Nanobody substitutions against a glyoxalase-like domain protein

What is the target? It is a glyoxalase-like domain-containing protein from Actinomycetota, and the sequence shown may be only one domain of it.

Target sequence: MATRLQITFDCWNVHMQCAWWAERLGYDVEDHHEVVQQLLDDGILTPELITTVNGRLAFAEAAAARDPAREGPRLYFQAVPEAKTAKNRLHLDVSRGEVPLDDVVADYVAAGAAFVENGEQPGHRWAVMTDPEGNEFCIQ

Where is the site? Target helices supply V35, Q38, L39, D42 and L49, strands supply F59, A62, Y76 and Q78, and loops add R4, Q6, H32, G43, I44, L45, T46, R66 and R74. The surface is therefore a mix of greasy, aromatic, polar and basic patches.

What is the binder? It is a nanobody, numbered sequentially along the chain shown.

Starting binder: EVQLVESGGGLVQAGGSLRLSCAASGSISRIYAMGWYRQAPGKQRVVVASIISFGIIIYSNSVKGRFTISRDNAKNTVYLQMNSLKPEDTAVYYCWLLDYDFEEYWGQGTQVTVSS

Here is the predicted structure of the unmutated complex.
């Protein structure tokens, strides 16, 4: 049995990035309200370490999303102070399935991604994109 | 399958010091927070001190200035240095860990008794 993976994004805005990728991939955003409330009641968390997302308590600097089918890797989003300054040397390849490439690209752009360029080899096309925080990924 | 093992409890005279340690072992995910709670006879378990990710440290008001929490990340171990101990500090002290899956783990506790 293969080792399970989790994908972690270093982020400026963890909740925006988490919601965006969850929507794009059909993932569910994890609801941390009850655990955050418990930690507040115990005095472990202070107000600057929490926020509210859609009326529910959340960690200010972390978010996560999960495949409802439990097949894909959990996505974890963590706040970091440094901005992205260079191209990532690891990226996601997002499958388009049977949907035409240009239609998926248009949907992603409408949702806040940026199109960078097409890539091409004989019999194979893909699109290089960036997410809302500039992380490169491919639609293929 | 995380296990927490406390050590360092015992009997001490008022004004004395003890150092508690807690080692985490097993299938440890990335740790969000570690810390110490205590439960005095007939009372609810309450937080004593915690270290949250990125080094943020929280103390209860009753121990500020007397207790110091520290962490050795390489060993997944948290320490509680308890100075100027008072009879009111008598309690079972529990190690606590919250991982990045937001699951809690508790130790079995170690008795600290401060005699007058």
């Amino acid at each position: 049995m293969a080792t399970r993976l989790q994908i972690t994004f270093d982020c400026w805005n963890v909740h925006m990035q988490c919601a965006w990728w969850a929507e794009r991939l059909g993932y569910d955003v994890e609801d941390h309200h009850e655990v955050v409330q418990q930690l507040l009641d115990d005095g472990i968390l202070t107000p600057e370490l929490i926020t509210t997302v859609n009326g529910r308590l959340a960690f200010a600097e972390a978010a996560a999303a999960r495949d409802p089918a439990r097949e894909g890797p959990r996505l974890y989003f963590q706040a970091v102070p440094e901005a992205k300054t260079a191209k990532n040397r690891l990226h996601l390849d997002v499958s388009r399935g049977e949907v035409p490439l240009d239609d998926v690209v248009a949907d992603y752009v409408a949702a806040g991604a940026a199109f960078v360029e097409n890539g091409e080899q004989p019999g194979h096309r893909w699109a290089v994109m960036t997410d809302p925080e500039g992380n490169e990924f491919c639609i293929q | 399958e995380v296990q927490l093992v406390e050590s360092g409890g015992g009997l001490v005279q008022a004004g004395g010091s003890l150092r508690l340690s807690c080692a985490a072992s097993g299938s440890i995910s990335r740790i969000y927070a570690m810390g110490w709670y205590r439960q005095a006879p007939g009372k609810q378990r309450v937080v004593v001190a915690s270290i949250i990710s990125f080094g943020i440290i929280i103390y209860s008001n009753s121990v500020k200035g007397r207790f110091t929490i520290s962490r050795d990340n390489a060993k997944n171990t948290v320490y509680l240095q308890m100075n100027s101990l008072k009879p009111e500090d008598t309690a079972v002290y529990y190690c606590w860990l919250l991982d990045y899956d937001f699951e809690e783990y508790w130790g079995q506790g170690t008795q600290v008794t401060v005699s007058s």

How does it sit at the outset? In CDR1, R30 H-bonds to target Q78 and Y32 packs on F59. Framework Y37 H-bonds to D42. In CDR2, I52 packs on I44 and I56 on L49. In CDR3, W96 and L98 cover L39, Y100 packs on Y76, D101 forms a salt bridge with R74, and F102 lies against H32, V35 and F59.

How are mutants judged? Each is compared with the incumbent, the best design so far. Every structure and every outcome is computed, from a model's view of the interface, and none is measured in a laboratory.

1. Does the substitution set R30->M, F54->V, L98->E and D101->E improve complementarity at the interface with the target? In the incumbent, R30 H-bonds to Q78, F54 in CDR2 grazes E61, L98 packs on L39, and D101 pairs with R74.
Result: No, binding is predicted to worsen, and the incumbent stays. The model gives no dependable pose for this mutant. One likely factor is L98->E, which puts a charge against greasy L39, but the four changes cannot be separated.

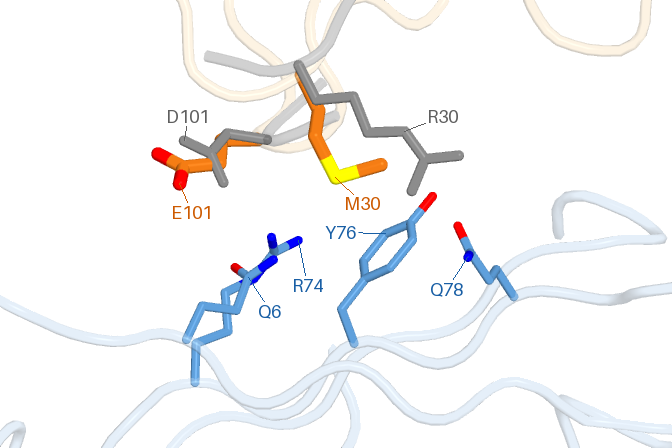
R30->M and D101->E laid onto the earlier design's pose, near target Q6, R74, Y76 and Q78; old side chains are gray, new ones orange and target residues blue. In every panel, a dashed line is a polar contact in that particular model; the text counts only contacts that most of the models share.

2. Can you tell me, please, whether predicted binding to the target gets worse or better with the S50->D, I52->L, I58->P and L98->F variant? In CDR2, S50 and I58 brush I44 and I52 packs on it; in CDR3, L98 packs on L39.
Result: Worse, most likely, so the incumbent stays. No reliable pose emerges. P is rigid and D is charged, and either could disturb CDR2 beside I44, though nothing here isolates them.

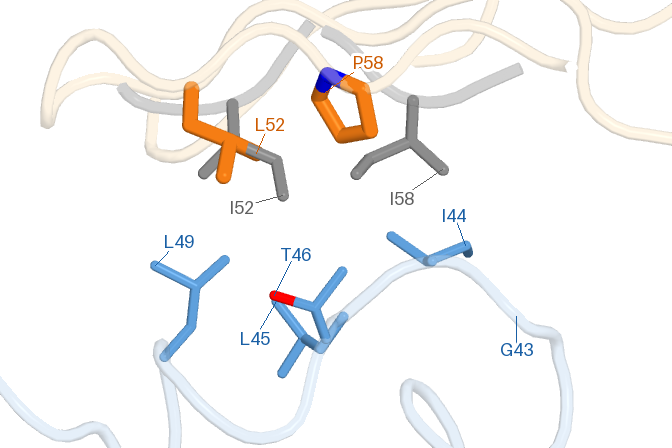
I52->L and I58->P, with target G43, I44, L45, T46 and L49.

3. Is the binder predicted to bind better or worse after I56->L? I56, in CDR2, packs on L49.
Result: Better, by prediction, and this mutant becomes the incumbent. L56 rests only lightly on I44 and L49, while L98 now also packs on V35. L is as greasy as I but differently branched, so a small resettling of the loops is plausible; the contacts explain the gain only in part.

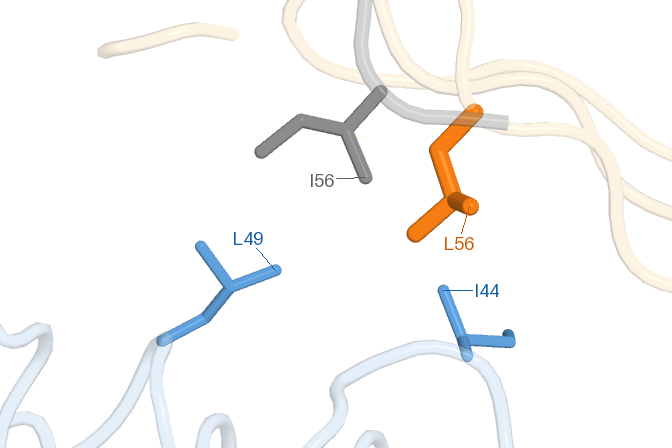
I56->L, with target I44 and L49.

4. How would you characterise the impact of Y100->G on the bound state? Y100, in CDR3, packs its ring on Y76, and its backbone H-bonds to R74.
Result: The bound state is strongly destabilised, the model predicts, and the incumbent stays. The pose is no longer trustworthy. G has no side chain to lay on Y76, which probably accounts for much of the loss.

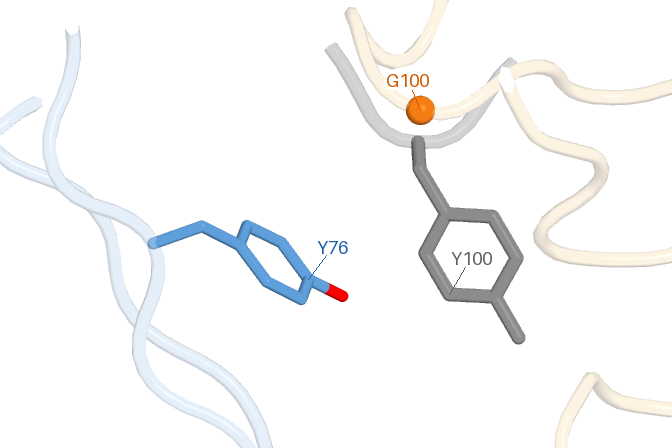
Y100->G, with target Y76.

5. Does the substitution set S50->T, I58->L, Y100->Q and F102->R improve complementarity at the interface with the target? S50 and I58 both pack on I44, Y100 covers Y76, and F102 packs on H32, F59 and Y76.
Result: No, binding is predicted to worsen greatly, and the incumbent stays. The model cannot place the mutant with confidence. Two aromatic rings leave CDR3 together, a likely cost beside F59 and Y76, but the CDR2 changes may share the blame.

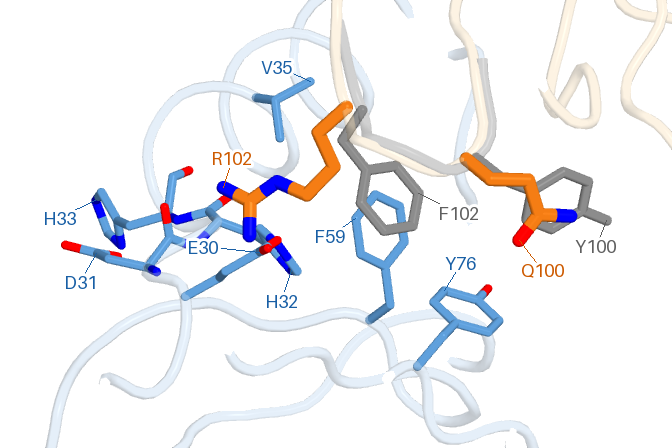
Y100->Q and F102->R laid onto the earlier design's pose, near target H32, V35, F59 and Y76.

6. Can you tell me, please, whether predicted binding to the target gets worse or better with the E104->T variant? E104, near the end of CDR3, H-bonds to Q38.
Result: Much worse, most likely, and the incumbent stays. No firm pose is found. T is shorter and offers only a hydroxyl, so it probably fails to replace the link to Q38.

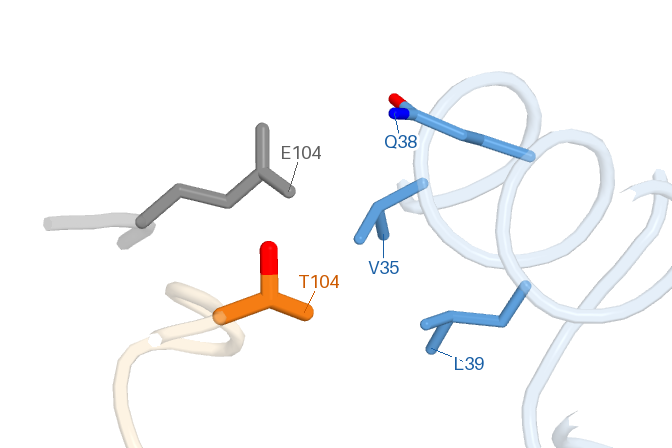
E104->T, with target V35, Q38 and L39.

7. Is the binder predicted to bind better or worse after R30->S and Y32->L? Both sit in CDR1, where R30 lightly touches Q78 and Y32 packs on F59.
Result: Far worse, by prediction, and the incumbent stays. The model does not settle on a pose. L keeps some grease but loses the ring that faced F59, a reasonable suspect, although R30->S changed alongside it.

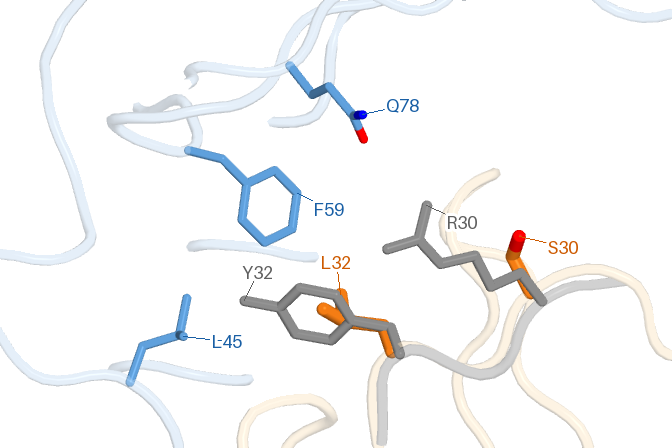
R30->S and Y32->L laid onto the earlier design's pose, near target L45, F59 and Q78.

8. How would you characterise the impact of D101->E and E104->N on the bound state? Both are in CDR3: D101 packs on R74 and forms a salt bridge with it, and E104 H-bonds to Q38.
Result: The bound state is stabilised, the model predicts, and this mutant becomes the incumbent. E101 lies lightly against R66 and R74, and N104 keeps the H-bond to Q38. E has the same negative charge as D on a longer chain, which plausibly suits a basic patch, but the two changes share the credit.

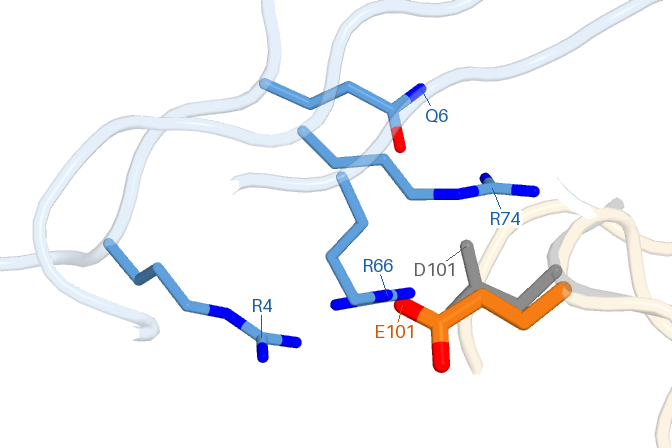
D101->E, with target R4, Q6, R66 and R74.

9. Does the pair F54->Y and I58->G improve complementarity at the interface with the target? In CDR2, F54 packs on L49 and I58 on I44.
Result: No, binding is predicted to stay about the same, and the incumbent is kept. Y54 only skims L45 and L49, and G58 holds no lasting contact. Since so much contact goes at so little cost, this edge of CDR2 probably contributes modestly.

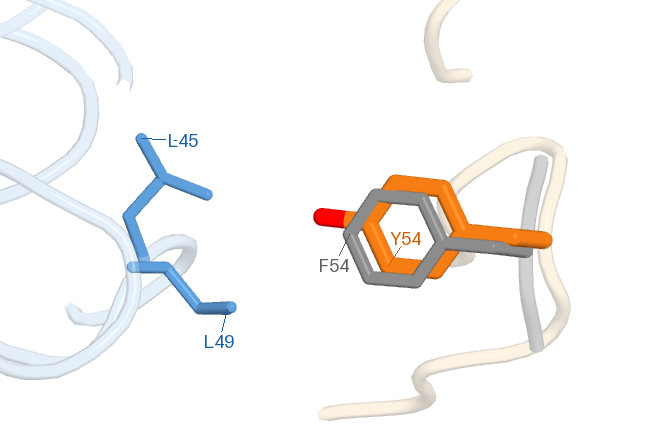
F54->Y, with target L45 and L49.

10. Can you tell me, please, whether predicted binding to the target gets worse or better with the N104->D variant? N104, in CDR3, H-bonds to Q38.
Result: Worse, most likely, and the incumbent stays. D104 keeps no steady contact with the target. D matches N in size but swaps the amide for a charge, and at this length that may suit Q38 less well.

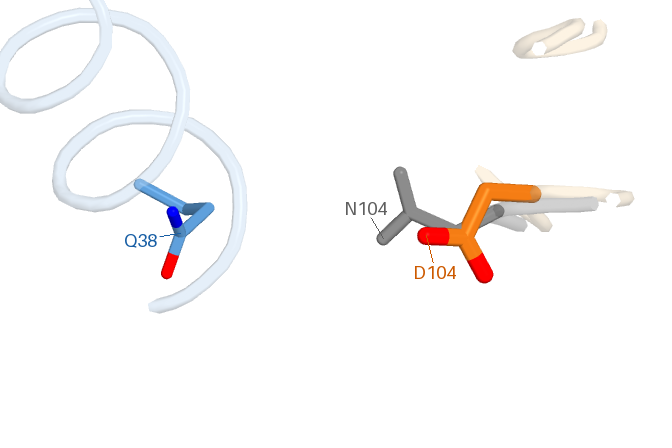
N104->D, with target Q38.

11. Is the binder predicted to bind better or worse after I52->V, F54->M, F102->L and N104->D? In CDR2, I52 packs on I44 and F54 on L49; in CDR3, F102 packs on H32, V35, F59 and Y76, and N104 H-bonds to Q38.
Result: Far worse, by prediction, and the incumbent stays. The pose is unreliable. N104->D is already predicted to hurt alone, and F102->L also removes a ring from an aromatic pocket, so several losses may add up.

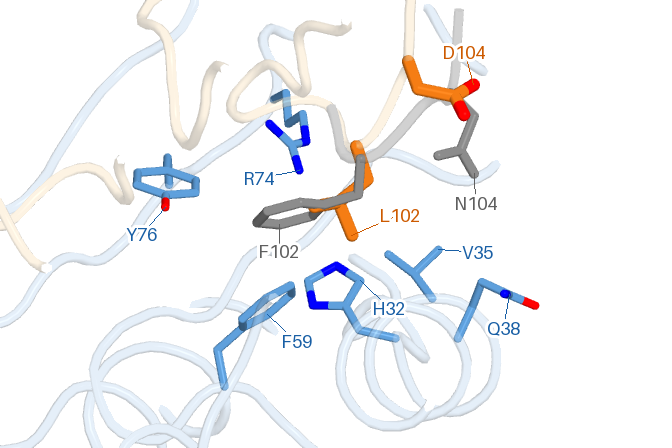
F102->L and N104->D, with target H32, V35, Q38, F59, R74 and Y76.

12. How would you characterise the impact of S50->L on the bound state? S50, in CDR2, packs on I44.
Result: The bound state is strongly destabilised, the model predicts, and the incumbent stays. No convincing pose remains. L is greasy like I44 but much bulkier than S, so crowding is the likelier problem.

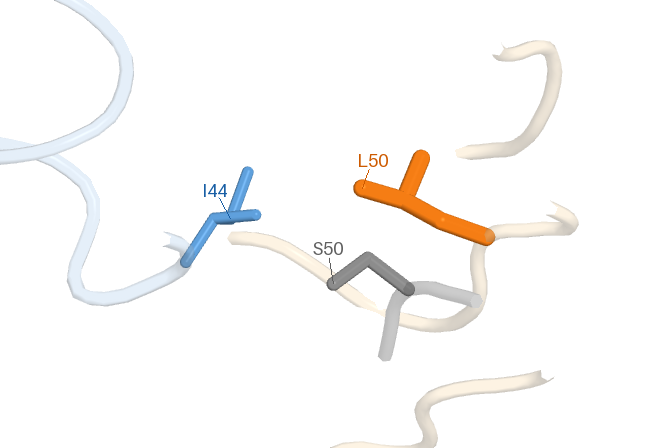
S50->L, with target I44.

13. Does the substitution set F54->N, I58->T, L98->M and F102->Y improve complementarity at the interface with the target? In CDR2, F54 packs on L49 and I58 on I44; in CDR3, L98 packs on V35 and L39, and F102 on H32, V35, F59 and Y76.
Result: Yes, binding is predicted to improve, and this mutant becomes the incumbent. M98 and Y102 keep their predecessors' packing, and Y102 adds an H-bond to Y76, probably through its new hydroxyl. N54 and T58 touch the target only lightly, while Y37 loses its packing on I44 and N104 its H-bond to Q38. No single change can claim the gain.

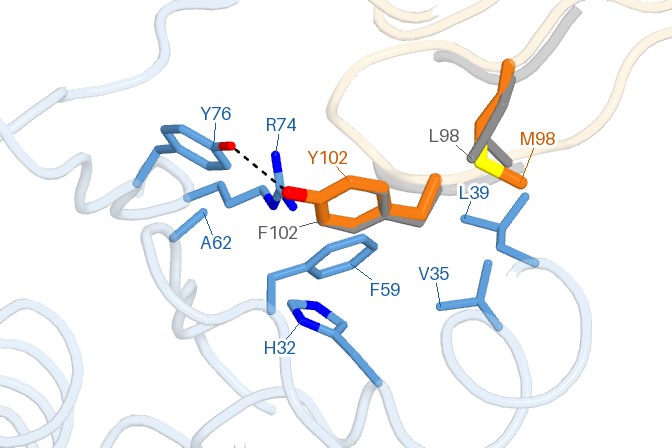
L98->M and F102->Y, with target V35, L39, F59 and Y76.

14. Can you tell me, please, whether predicted binding to the target gets worse or better with the S50->L variant, now built on the new incumbent? S50 still packs on I44.
Result: Much worse, most likely, and the incumbent stays. L50 does pack on I44, I52 joins it, and T58 packs on G43 and H-bonds to its backbone. But R30 loses Q78, Y32 loses F59 and V47 loses I44. The bulk of L probably shifts the binder, trading CDR1 contacts for CDR2 ones.

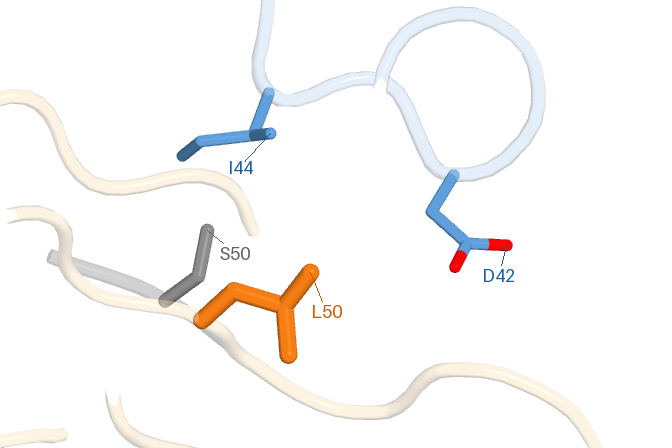
S50->L in the newer incumbent, with target D42 and I44.

15. Is the binder predicted to bind better or worse after Y100->H and Y102->R? In CDR3, Y100 packs on Y76 with a backbone H-bond to R74, and Y102 packs on H32, V35, F59 and Y76 and H-bonds to Y76.
Result: Worse, by prediction, and the incumbent stays. H100 keeps its predecessor's contacts and gains an H-bond to Y76, whereas R102 loses both the packing and the H-bond to that residue. The missing ring at 102 is the likelier cause, though the pair was not split.

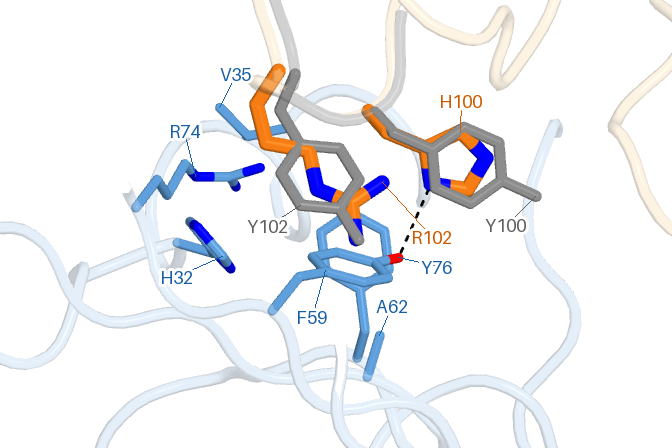
Y100->H and Y102->R, with target H32, V35, F59, R74 and Y76.

16. How would you characterise the impact of S50->R on the bound state? S50 packs on I44 from CDR2.
Result: The bound state is strongly destabilised, the model predicts, and the incumbent stays. The mutant has no pose worth trusting. R is long and charged, probably a poor match for greasy I44.

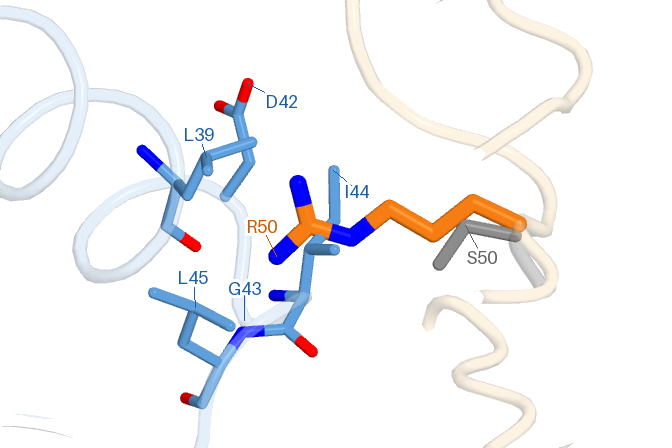
S50->R laid onto the earlier design's pose, near target L39, D42, G43, I44 and L45.

17. Does the pair N54->S and Y100->F improve complementarity at the interface with the target? N54, in CDR2, just reaches L49; Y100, in CDR3, packs on Y76 with a backbone H-bond to R74.
Result: No, binding is predicted to be much the same, and the incumbent is kept. S54 has no steady contact, F100 keeps both of its predecessor's, and E101 no longer packs on R74. F lacks only the hydroxyl of Y, so the ring probably matters more at 100.

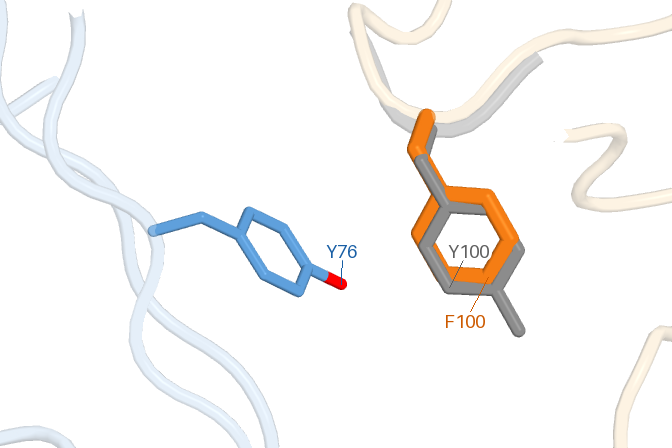
Y100->F, with target Y76.

Which design is best overall? It is the mutant from the thirteenth question, which carries I56->L, D101->E, E104->N, F54->N, I58->T, L98->M and F102->Y. It is predicted to bind far better than the starting design. In its modelled interface, E101 forms salt bridges with R4 and R66 and packs on R74.

Final binder: EVQLVESGGGLVQAGGSLRLSCAASGSISRIYAMGWYRQAPGKQRVVVASIISNGLITYSNSVKGRFTISRDNAKNTVYLQMNSLKPEDTAVYYCWLMDYEYENYWGQGTQVTVSS

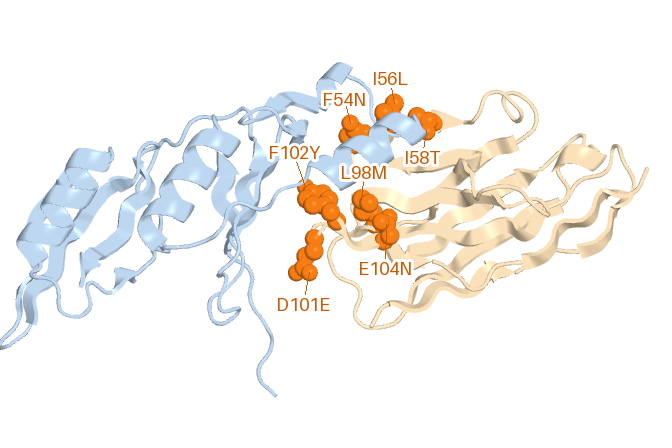
The whole final complex, with the target in pale blue, the binder in pale orange and the side chains that differ from the start as orange spheres.

What does this target want from a binder? The predictions favor aromatic rings in CDR3. At 100, Y and F come out alike and G fails badly; at 102, F and Y serve, while R and L appear only in losing combinations. Position 101 favors an acid facing R4, R66 and R74, with E in the best design, though E101 also appears in one losing set. Position 98 favors a greasy, flexible side chain such as L or M against V35 and L39; E and F there were tried only in losing sets.

What about the other loops? Position 50 should stay small beside I44: L and R each fail badly alone. At 56, L is favored over I. Positions 54 and 58 look forgiving, though P58 is untested alone. In CDR1, keeping R30 near Q78 and Y32 on F59 is the safer choice, since no design that changed either is predicted to improve. At 104, E and N are accepted while T and D are predicted to hurt; yet the best design lacks the H-bond to Q38, so that contact's value is unsettled. W96 and Y37 hold central contacts but were never varied, so their importance is presumed rather than tested.